# Shaping a minibinder for a Flavobacteriaceae peptidase C51 domain

The target is a peptidase C51 domain-containing protein from Flavobacteriaceae: MKKILLLLILSACFINCNRSYDKKGNEIIDTFNNVPVYLHQGKNTRHRATNGYNYGLEWQCVEFVKRYYYDHLSHKMPNTFGHAKDFYNHGLKDGQKNTARNLTQYSNKSKSQPRVNDLVIMDGHRFNKYGHVAIVSKVSDSEIEIVQQNVGRMSRATFKLIHKNGVWEIENDLLLGWLRK

The starting design is a 75-residue minibinder: VDEEEEEYQEQDELDFEEAMETLKEIAREAKENGGNLPSRDISELKEGLQMVAFSDDEEERLIYILLQMLMWLLQ

Backbone model:
């Protein structure tokens, strides 16, 4: 019994030591290039940089990608209306400028391979009609990894990457394309 | 202007009753299509699984189990 109780106490300590929080008590579930990913558990509070730049609503997926681009890539996005899926402009051809985000847009099945820092955009679906945005964190010839906020504790996800007939495709039918600085 | 942008609506927390209705719709579509689903519907199920993965919430754990069972039955 004493050894079992000790194991339970040690397990609890490891759980507590593995969780990270900011000074305001927000839980950090991941970090990429020194930009934290937070656990979304409640109210959608407006989050602004010290100079007033609007990141978005804590801790939604749009807030993370805007904060990542601002803090890590020194890139402001013009204000727009809509949902995460609306980051993608369906009227553009592969490689054309997306003025709403001031970034180059690539369609899924692009002549350009996804790269680290690309902003991937997923369409709405029956479990999330607003869509989703995330950041490419790793790329190989056959796989990408993304880092994301507001998918519960699932801060990382991977997708197969297909290169066939001169184009690159991320194997997910909800994936519309990606933006690049 | 103080209201220079609308609030983005991204992923909301999964509503249990809406998720259950969606599962029923997808299962019905599979039955009507002879046990098959389009690849887009498979992508939807996979994204739904991610939304509830590692959740401590009992309703979300049920959704996770049902999504896994549906994915398994469709294979």
């Amino acid at each position: 019994m004493k050894k079992i109780l000790l194991l339970l106490i040690l397990s609890a300590c490891f759980i507590n030591c593995n969780r990270s929080y900011d000074k305001k008590g927000n839980e950090i579930i991941d970090t990429f290039n020194n930009v934290p990913v937070y656990l979304h558990q409640g109210k959608n509070t407006r989050h602004r940089a010290t100079n007033g730049y609007n990141y978005g609503l804590e801790w939604q997926c749009v807030e993370f990608v805007k904060r990542y681009y601002y803090d890590h890539l020194s890139h402001k996005m013009p204000n727009t209306f809509g949902h995460a899926k609306d980051f993608y402009n369906h009227g553009l051809k592969d490689g054309q400028k997306n003025t709403a985000r001031n970034l180059t847009q690539y369609s899924n099945k692009s002549k350009s391979q996804p790269r680290v820092n690309d902003l991937v955009i997923m369409d709405g679906h029956r479990f999330n009609k607003y869509g989703h945005v995330a950041i490419v964190s790793k790329v190989s010839d056959s796989e990408i990894e993304i880092v994301q906020q507001n998918v519960g504790r699932m801060s990382r996800a991977t997708f197969k990457l297909i290169h066939k007939n001169g184009v690159w495709e991320i194997e997910n039918d909800l994936l519309l394309g990606w933006l690049r600085k | 202007v103080d209201e220079e942008e609308e609030e983005y609506q991204e992923q909301d927390e999964l509503d249990f009753e809406e998720a259950m209705e969606t599962l029923k719709e997808i299962a019905r579509e599979a039955k009507e299509n002879g046990g098959n689903l389009p690849s887009r519907d498979i992508s939807e199920l996979k994204e739904g699984l991610q939304m509830v993965a590692f959740s401590d919430d009992e309703e979300e754990r049920l959704i996770y189990i049902l999504l896994q069972m549906l994915m398994w039955l469709l294979q």

The site is made mostly of loops. The binder's acidic N-terminal tail lies along target residues Q60 to V62 and N79 to H83. Its first two helices meet the target loop carrying R126 and F127, and helix 2 also reaches the target's D173, L174 and M154.

Every structure here, and every effect of a swap, is computed rather than measured. Each candidate is built on the working design, the best so far, and compared with it.

## The tail and the helix faces

The first candidate combines E6→L in the tail, A19→I in helix 1 and D41→E in helix 2. Computed binding goes down. Originally, E6 rests against target F81, A19 grazes target F127, and D41 forms a salt bridge with target R126. The candidate has no reliable placement, so its new contacts are unknown.

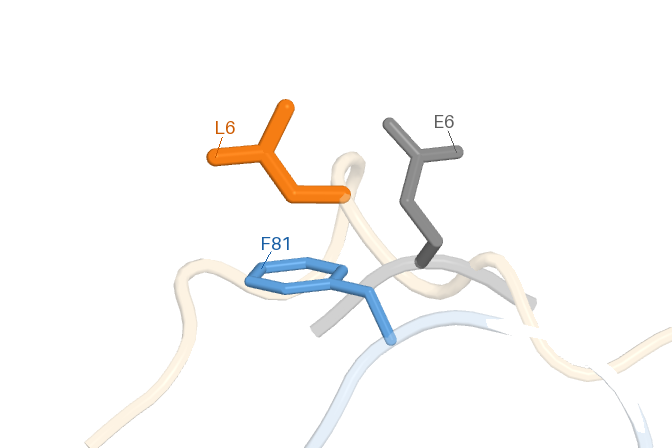
E6→L beside target F81, overlaid on the earlier pose, with the old side chain gray, the new one orange and target residues blue. Throughout, dashed lines are the polar contacts of just the one model drawn; the text counts only contacts that most of the models share.

Pairing E6→L with E44→R in helix 2 is expected to give a much weaker binder. E44 lies against target H125 and L174 and holds target R126 by both a salt bridge and a backbone hydrogen bond. No dependable pose emerges, but putting one arginine beside another plausibly turns attraction into repulsion.

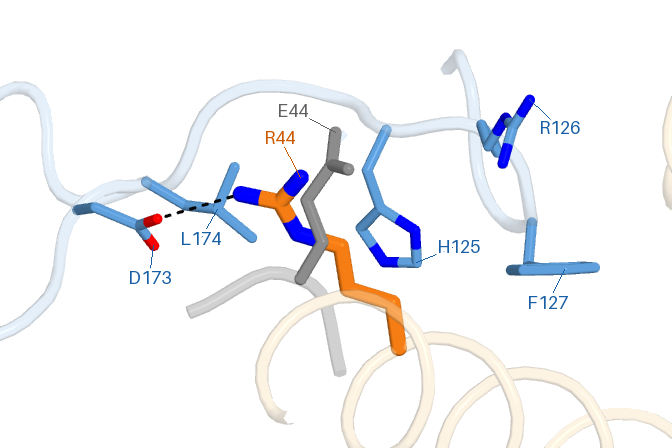
E44→R among target H125, R126 and L174.

With the tail swaps E5→T and E10→N, computed binding holds level. T5 only brushes target F81, giving up E5's salt bridges to target R46 and K66, which therefore look dispensable. N10 stays by target C61 and makes a backbone hydrogen bond to target Q60. A tie leaves the working design in place.

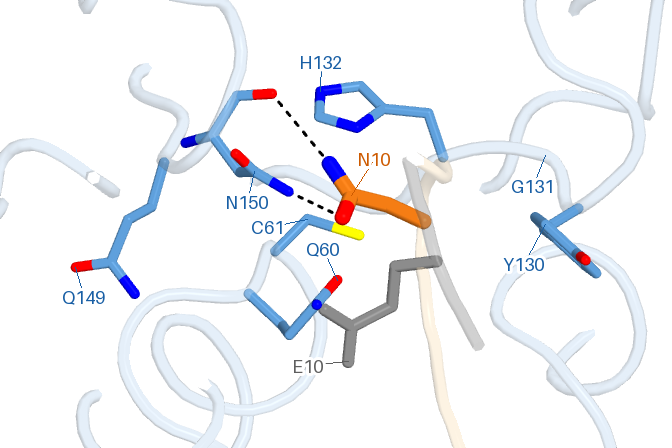
E10→N near target Q60 and C61.

E5→Q with E44→K sends computed binding sharply down, and the pose becomes uncertain. Since position 5 has just tolerated losing its charge, suspicion falls on the lysine, another positive side chain facing target R126.

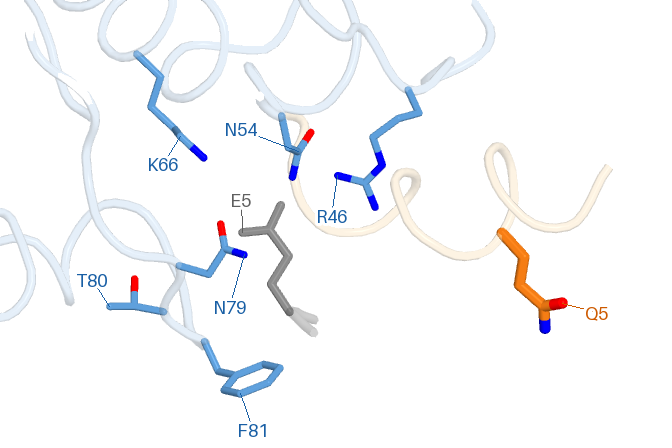
E5→Q near target R46, K66 and F81, overlaid on the earlier pose.

Next come E25→V in helix 1, A53→G just after helix 2, and L67→H in helix 3. This candidate is expected to be a far weaker binder. The original residues only skim target R126, M154 and F127, respectively, and no firm pose shows the replacements. Such light contacts don't explain the drop.

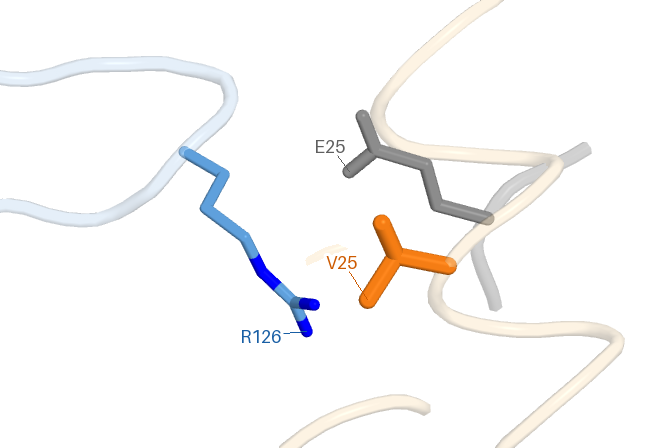
E25→V beside target R126.

Computed binding falls when E10→N is joined by T22→L in helix 1. T22 sits against target R126 and F127. N10 was tolerated earlier, so leucine may fit this spot poorly, though there is no trustworthy pose to check.

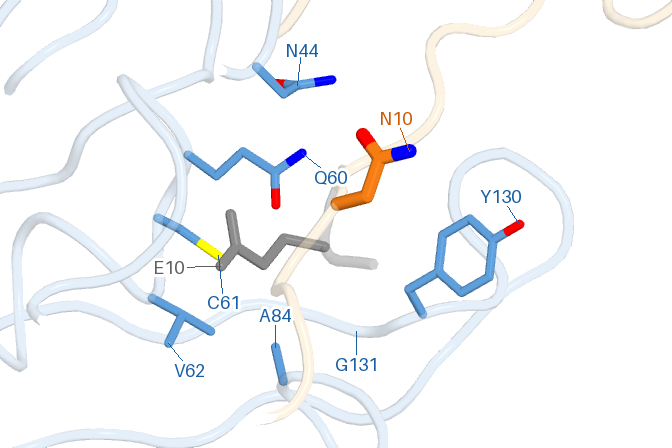
E10→N near target Q60, C61 and V62, overlaid on the earlier pose.

R40→I in helix 2, together with L67→R, is expected to make a much weaker binder. R40 forms a salt bridge with target D123 and hydrogen bonds with target G124 and D173. Isoleucine cannot replace those side-chain bonds, while R67 puts a charge where leucine skirted target F127. Either could matter, and the placement is unresolved.

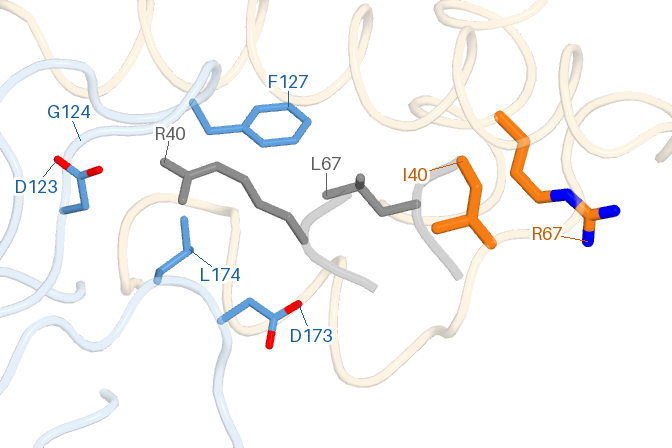
R40→I and L67→R with target D123, F127 and D173, overlaid on the earlier pose.

The neighboring tail swaps E10→N and Q11→G leave computed binding about where it was. G11 loses glutamine's hydrogen bonds to target H132 and N150, but N10 now bonds through its backbone to target N128 and N150. The tail seems able to rearrange and compensate.

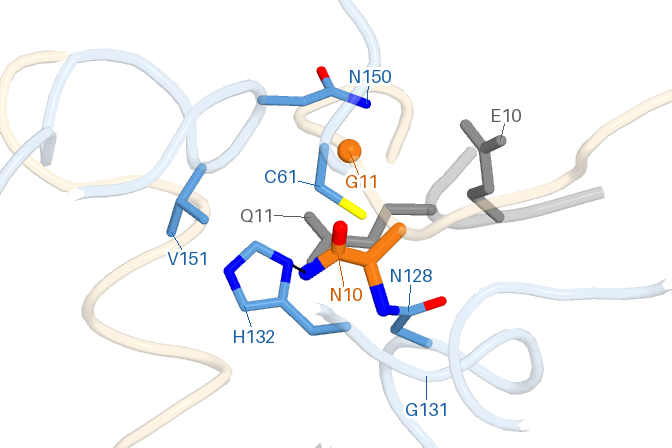
E10→N and Q11→G near target N128, H132 and N150, with the old binder overlaid on the new pose.

Y8→G in the tail and E17→D in helix 1 make little difference to computed binding. Y8 nestles against target V62 and T80 through H83 and hydrogen-bonds to target R101, whereas glycine keeps only faint contact. Position 17 has no consistent target contact either way. Evidently, a residue can touch a lot without being essential.

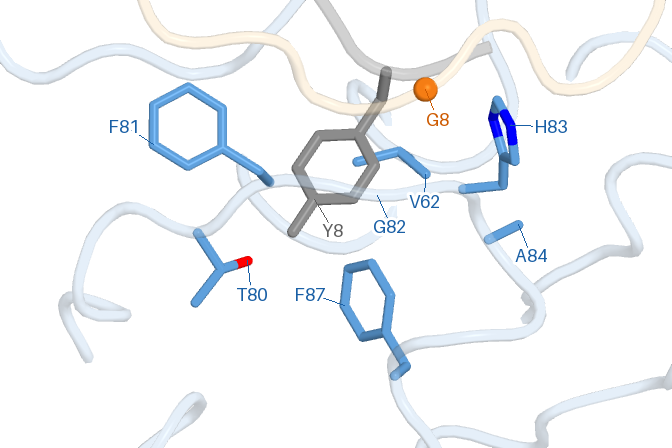
Y8→G beside target V62, F81 and H83.

With L23→F in helix 1 and L45→M in helix 2, the design is expected to be neither a stronger nor a weaker binder. F23 leans on target F127 as leucine did, and position 45 still only grazes it. Both swaps keep hydrophobic side chains near that ring.

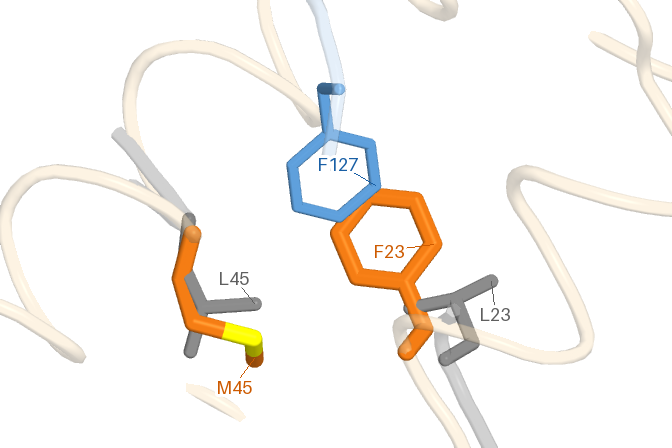
L23→F and L45→M around target F127.

Computed binding drops steeply with Q11→R and L45→P. No convincing pose remains. Position 11, by target N150, has already accepted glycine, although arginine adds bulk and charge. Proline is the likelier problem because it tends to break helices, and its neighbor E44 holds target R126.

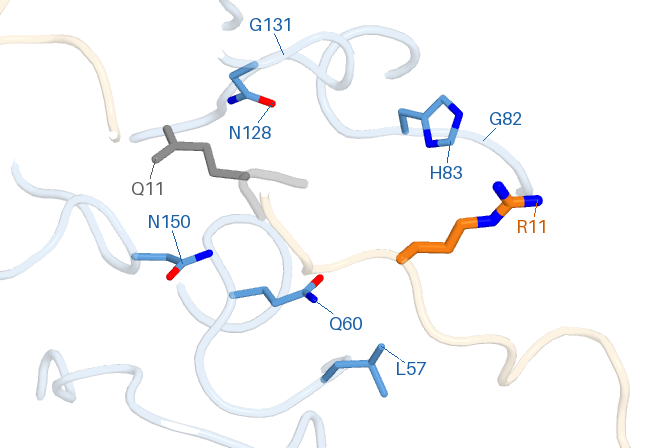
Q11→R near target N128 and N150, overlaid on the earlier pose.

A candidate carrying E5→D and L14→K in the tail, plus S43→A in helix 2, is expected to be a weaker binder. D5 keeps its charge, but K14 replaces a hydrophobic contact with target F127, and A43 lacks the hydroxyl that bonded to target D173's backbone. With the pose in doubt, these remain possible causes.

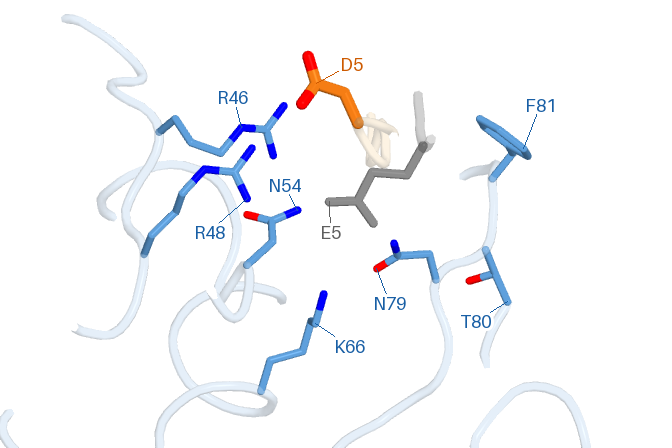
E5→D near target R46 and K66, overlaid on the earlier pose.

E4→Y and Q9→I in the tail, with M51→F in helix 2, also lower computed binding. Beforehand, E4 brushes target F81, Q9 lies against target H83 and Y130, and M51 meets target F127 and N128. A rigid ring may fit worse than flexible methionine, but no clear pose separates the three effects.

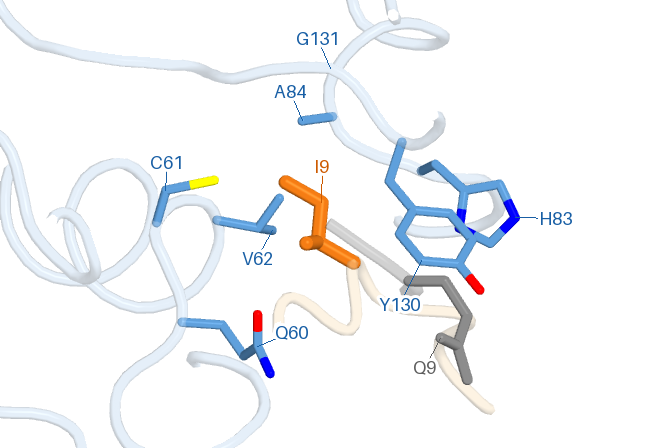
Q9→I near target H83 and Y130.

Y8→L with S39→H in helix 2 takes computed binding a long way down, leaving no reliable pose. Position 8 managed without a side chain, which points toward S39. Its hydrogen bond to target D173 may need a small residue, though L8 could also contribute.

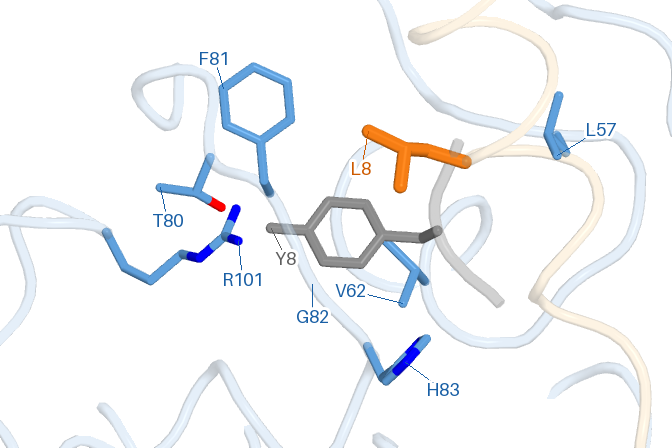
Y8→L near target V62, F81 and R101, overlaid on the earlier pose.

## Helix 1 against the target's R126 and F127

A19→R and T22→I together are expected to make a stronger binder. The binder's R19 only brushes target F127, as alanine did. I22 keeps threonine's contacts with target R126 and F127, and binder E25 gains a salt bridge to that arginine. Isoleucine retains threonine's branching near the backbone, which leucine lacks, while offering the ring a more hydrophobic surface. That may explain the gain, but neither swap is tested alone. Both enter the working design.

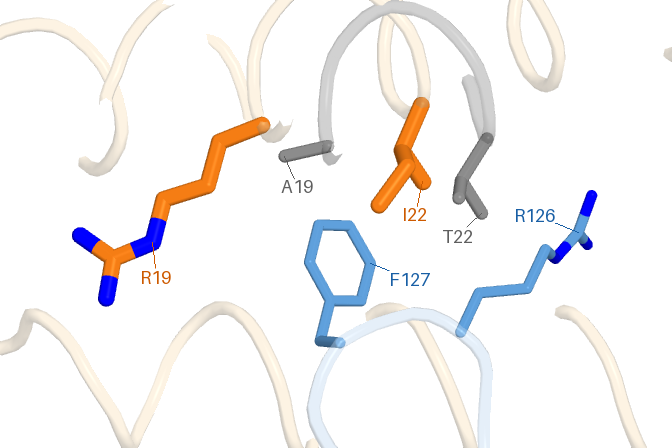
A19→R and T22→I beside target R126 and F127.

Computed binding rises with L23→I and I26→L. L23 has no steady target contact in the working design, and I23 just reaches target F127. L26 sits against target R126 and F127, as isoleucine did. These small contact changes hardly explain the gain, though a subtler fit of shapes might. Both swaps are kept.

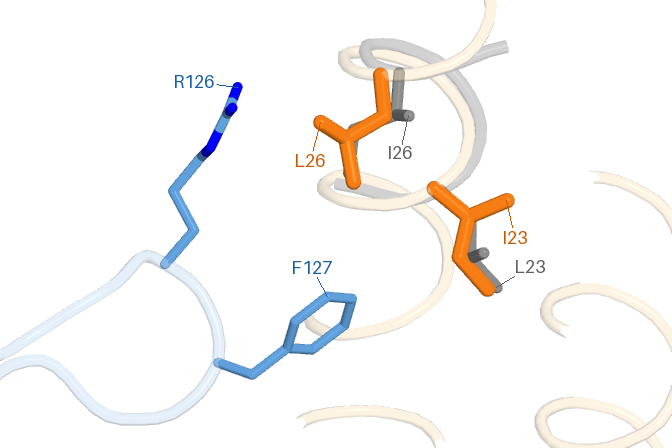
L23→I and I26→L beside target R126 and F127.

## Helix 2 and the target's M154 patch

S43→T and Q50→M in helix 2, with F54→L in the following loop, bring computed binding down. M50 extends glutamine's contact with target M154 to target V151 and A157. However, T43 loses serine's hydrogen bond to target D173's backbone, and L54 offers target R153 and M154 a smaller surface than phenylalanine. Those changes may outweigh the added contact, and the working design stays as it is.

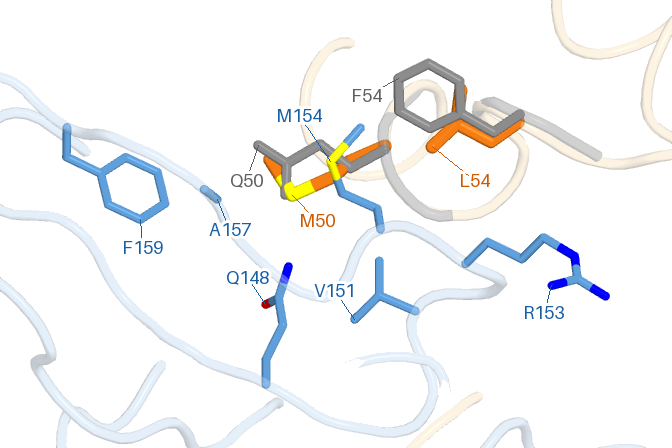
Q50→M and F54→L near target R153, M154 and A157.

Combining Q50→M with D12→S in the tail and D41→S in helix 2 is expected to yield a stronger binder. M50 settles against target M154, A157 and F159, a hydrophobic patch that suits methionine. S41 trades a salt bridge with target R126 for a hydrogen bond, while binder E44 regains its bond to that arginine's backbone. S12 loses a faint contact with target Y130. The three swaps share the credit and are all carried forward.

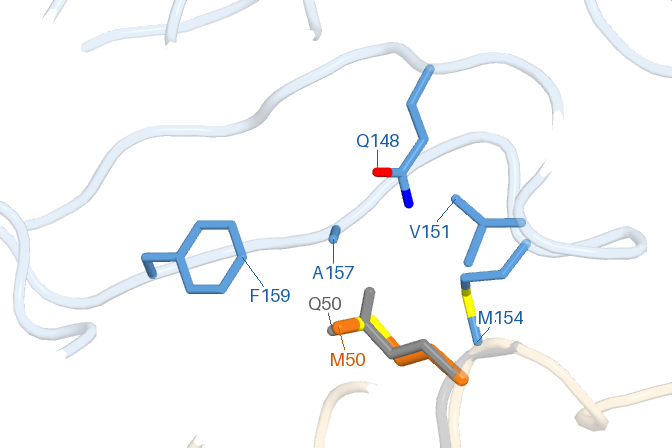
Q50→M near target M154, A157 and F159.

## What this target wants

That last candidate is the best overall, with a confidently modelled interface, and is expected to be a far stronger binder than the start: VDEEEEEYQEQSELDFEERMEIIKELAREAKENGGNLPSRSISELKEGLMMVAFSDDEEERLIYILLQMLMWLLQ

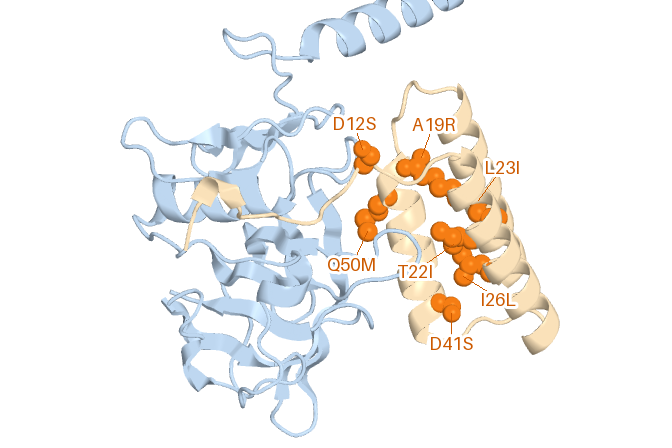
The final complex, with the target pale blue, the binder pale orange and side chains that differ from the start as orange spheres.

The predictions favor a binder that surrounds the target's R126 and F127. The arginine is met by acidic E25, E29 and E44 and a hydrogen bond from S41. The ring is covered by hydrophobic L14, I22, L26 and M51.

Along helix 2, they favor keeping R40 opposite target D123 and small hydroxyl side chains, S39 and S43, beside target D173. Farther on, M50 and F54 supply hydrophobic contact around target M154. The tail appears more forgiving, tolerating some substitutions at positions 5, 8, 10 and 11.

The predictions disfavor positive charge at binder position 44, proline in helix 2, removal of R40, a bulky residue at 39, and polar replacements for L14 or L67. Each of these comes from combined swaps, so they are inferences about the interface, not isolated effects.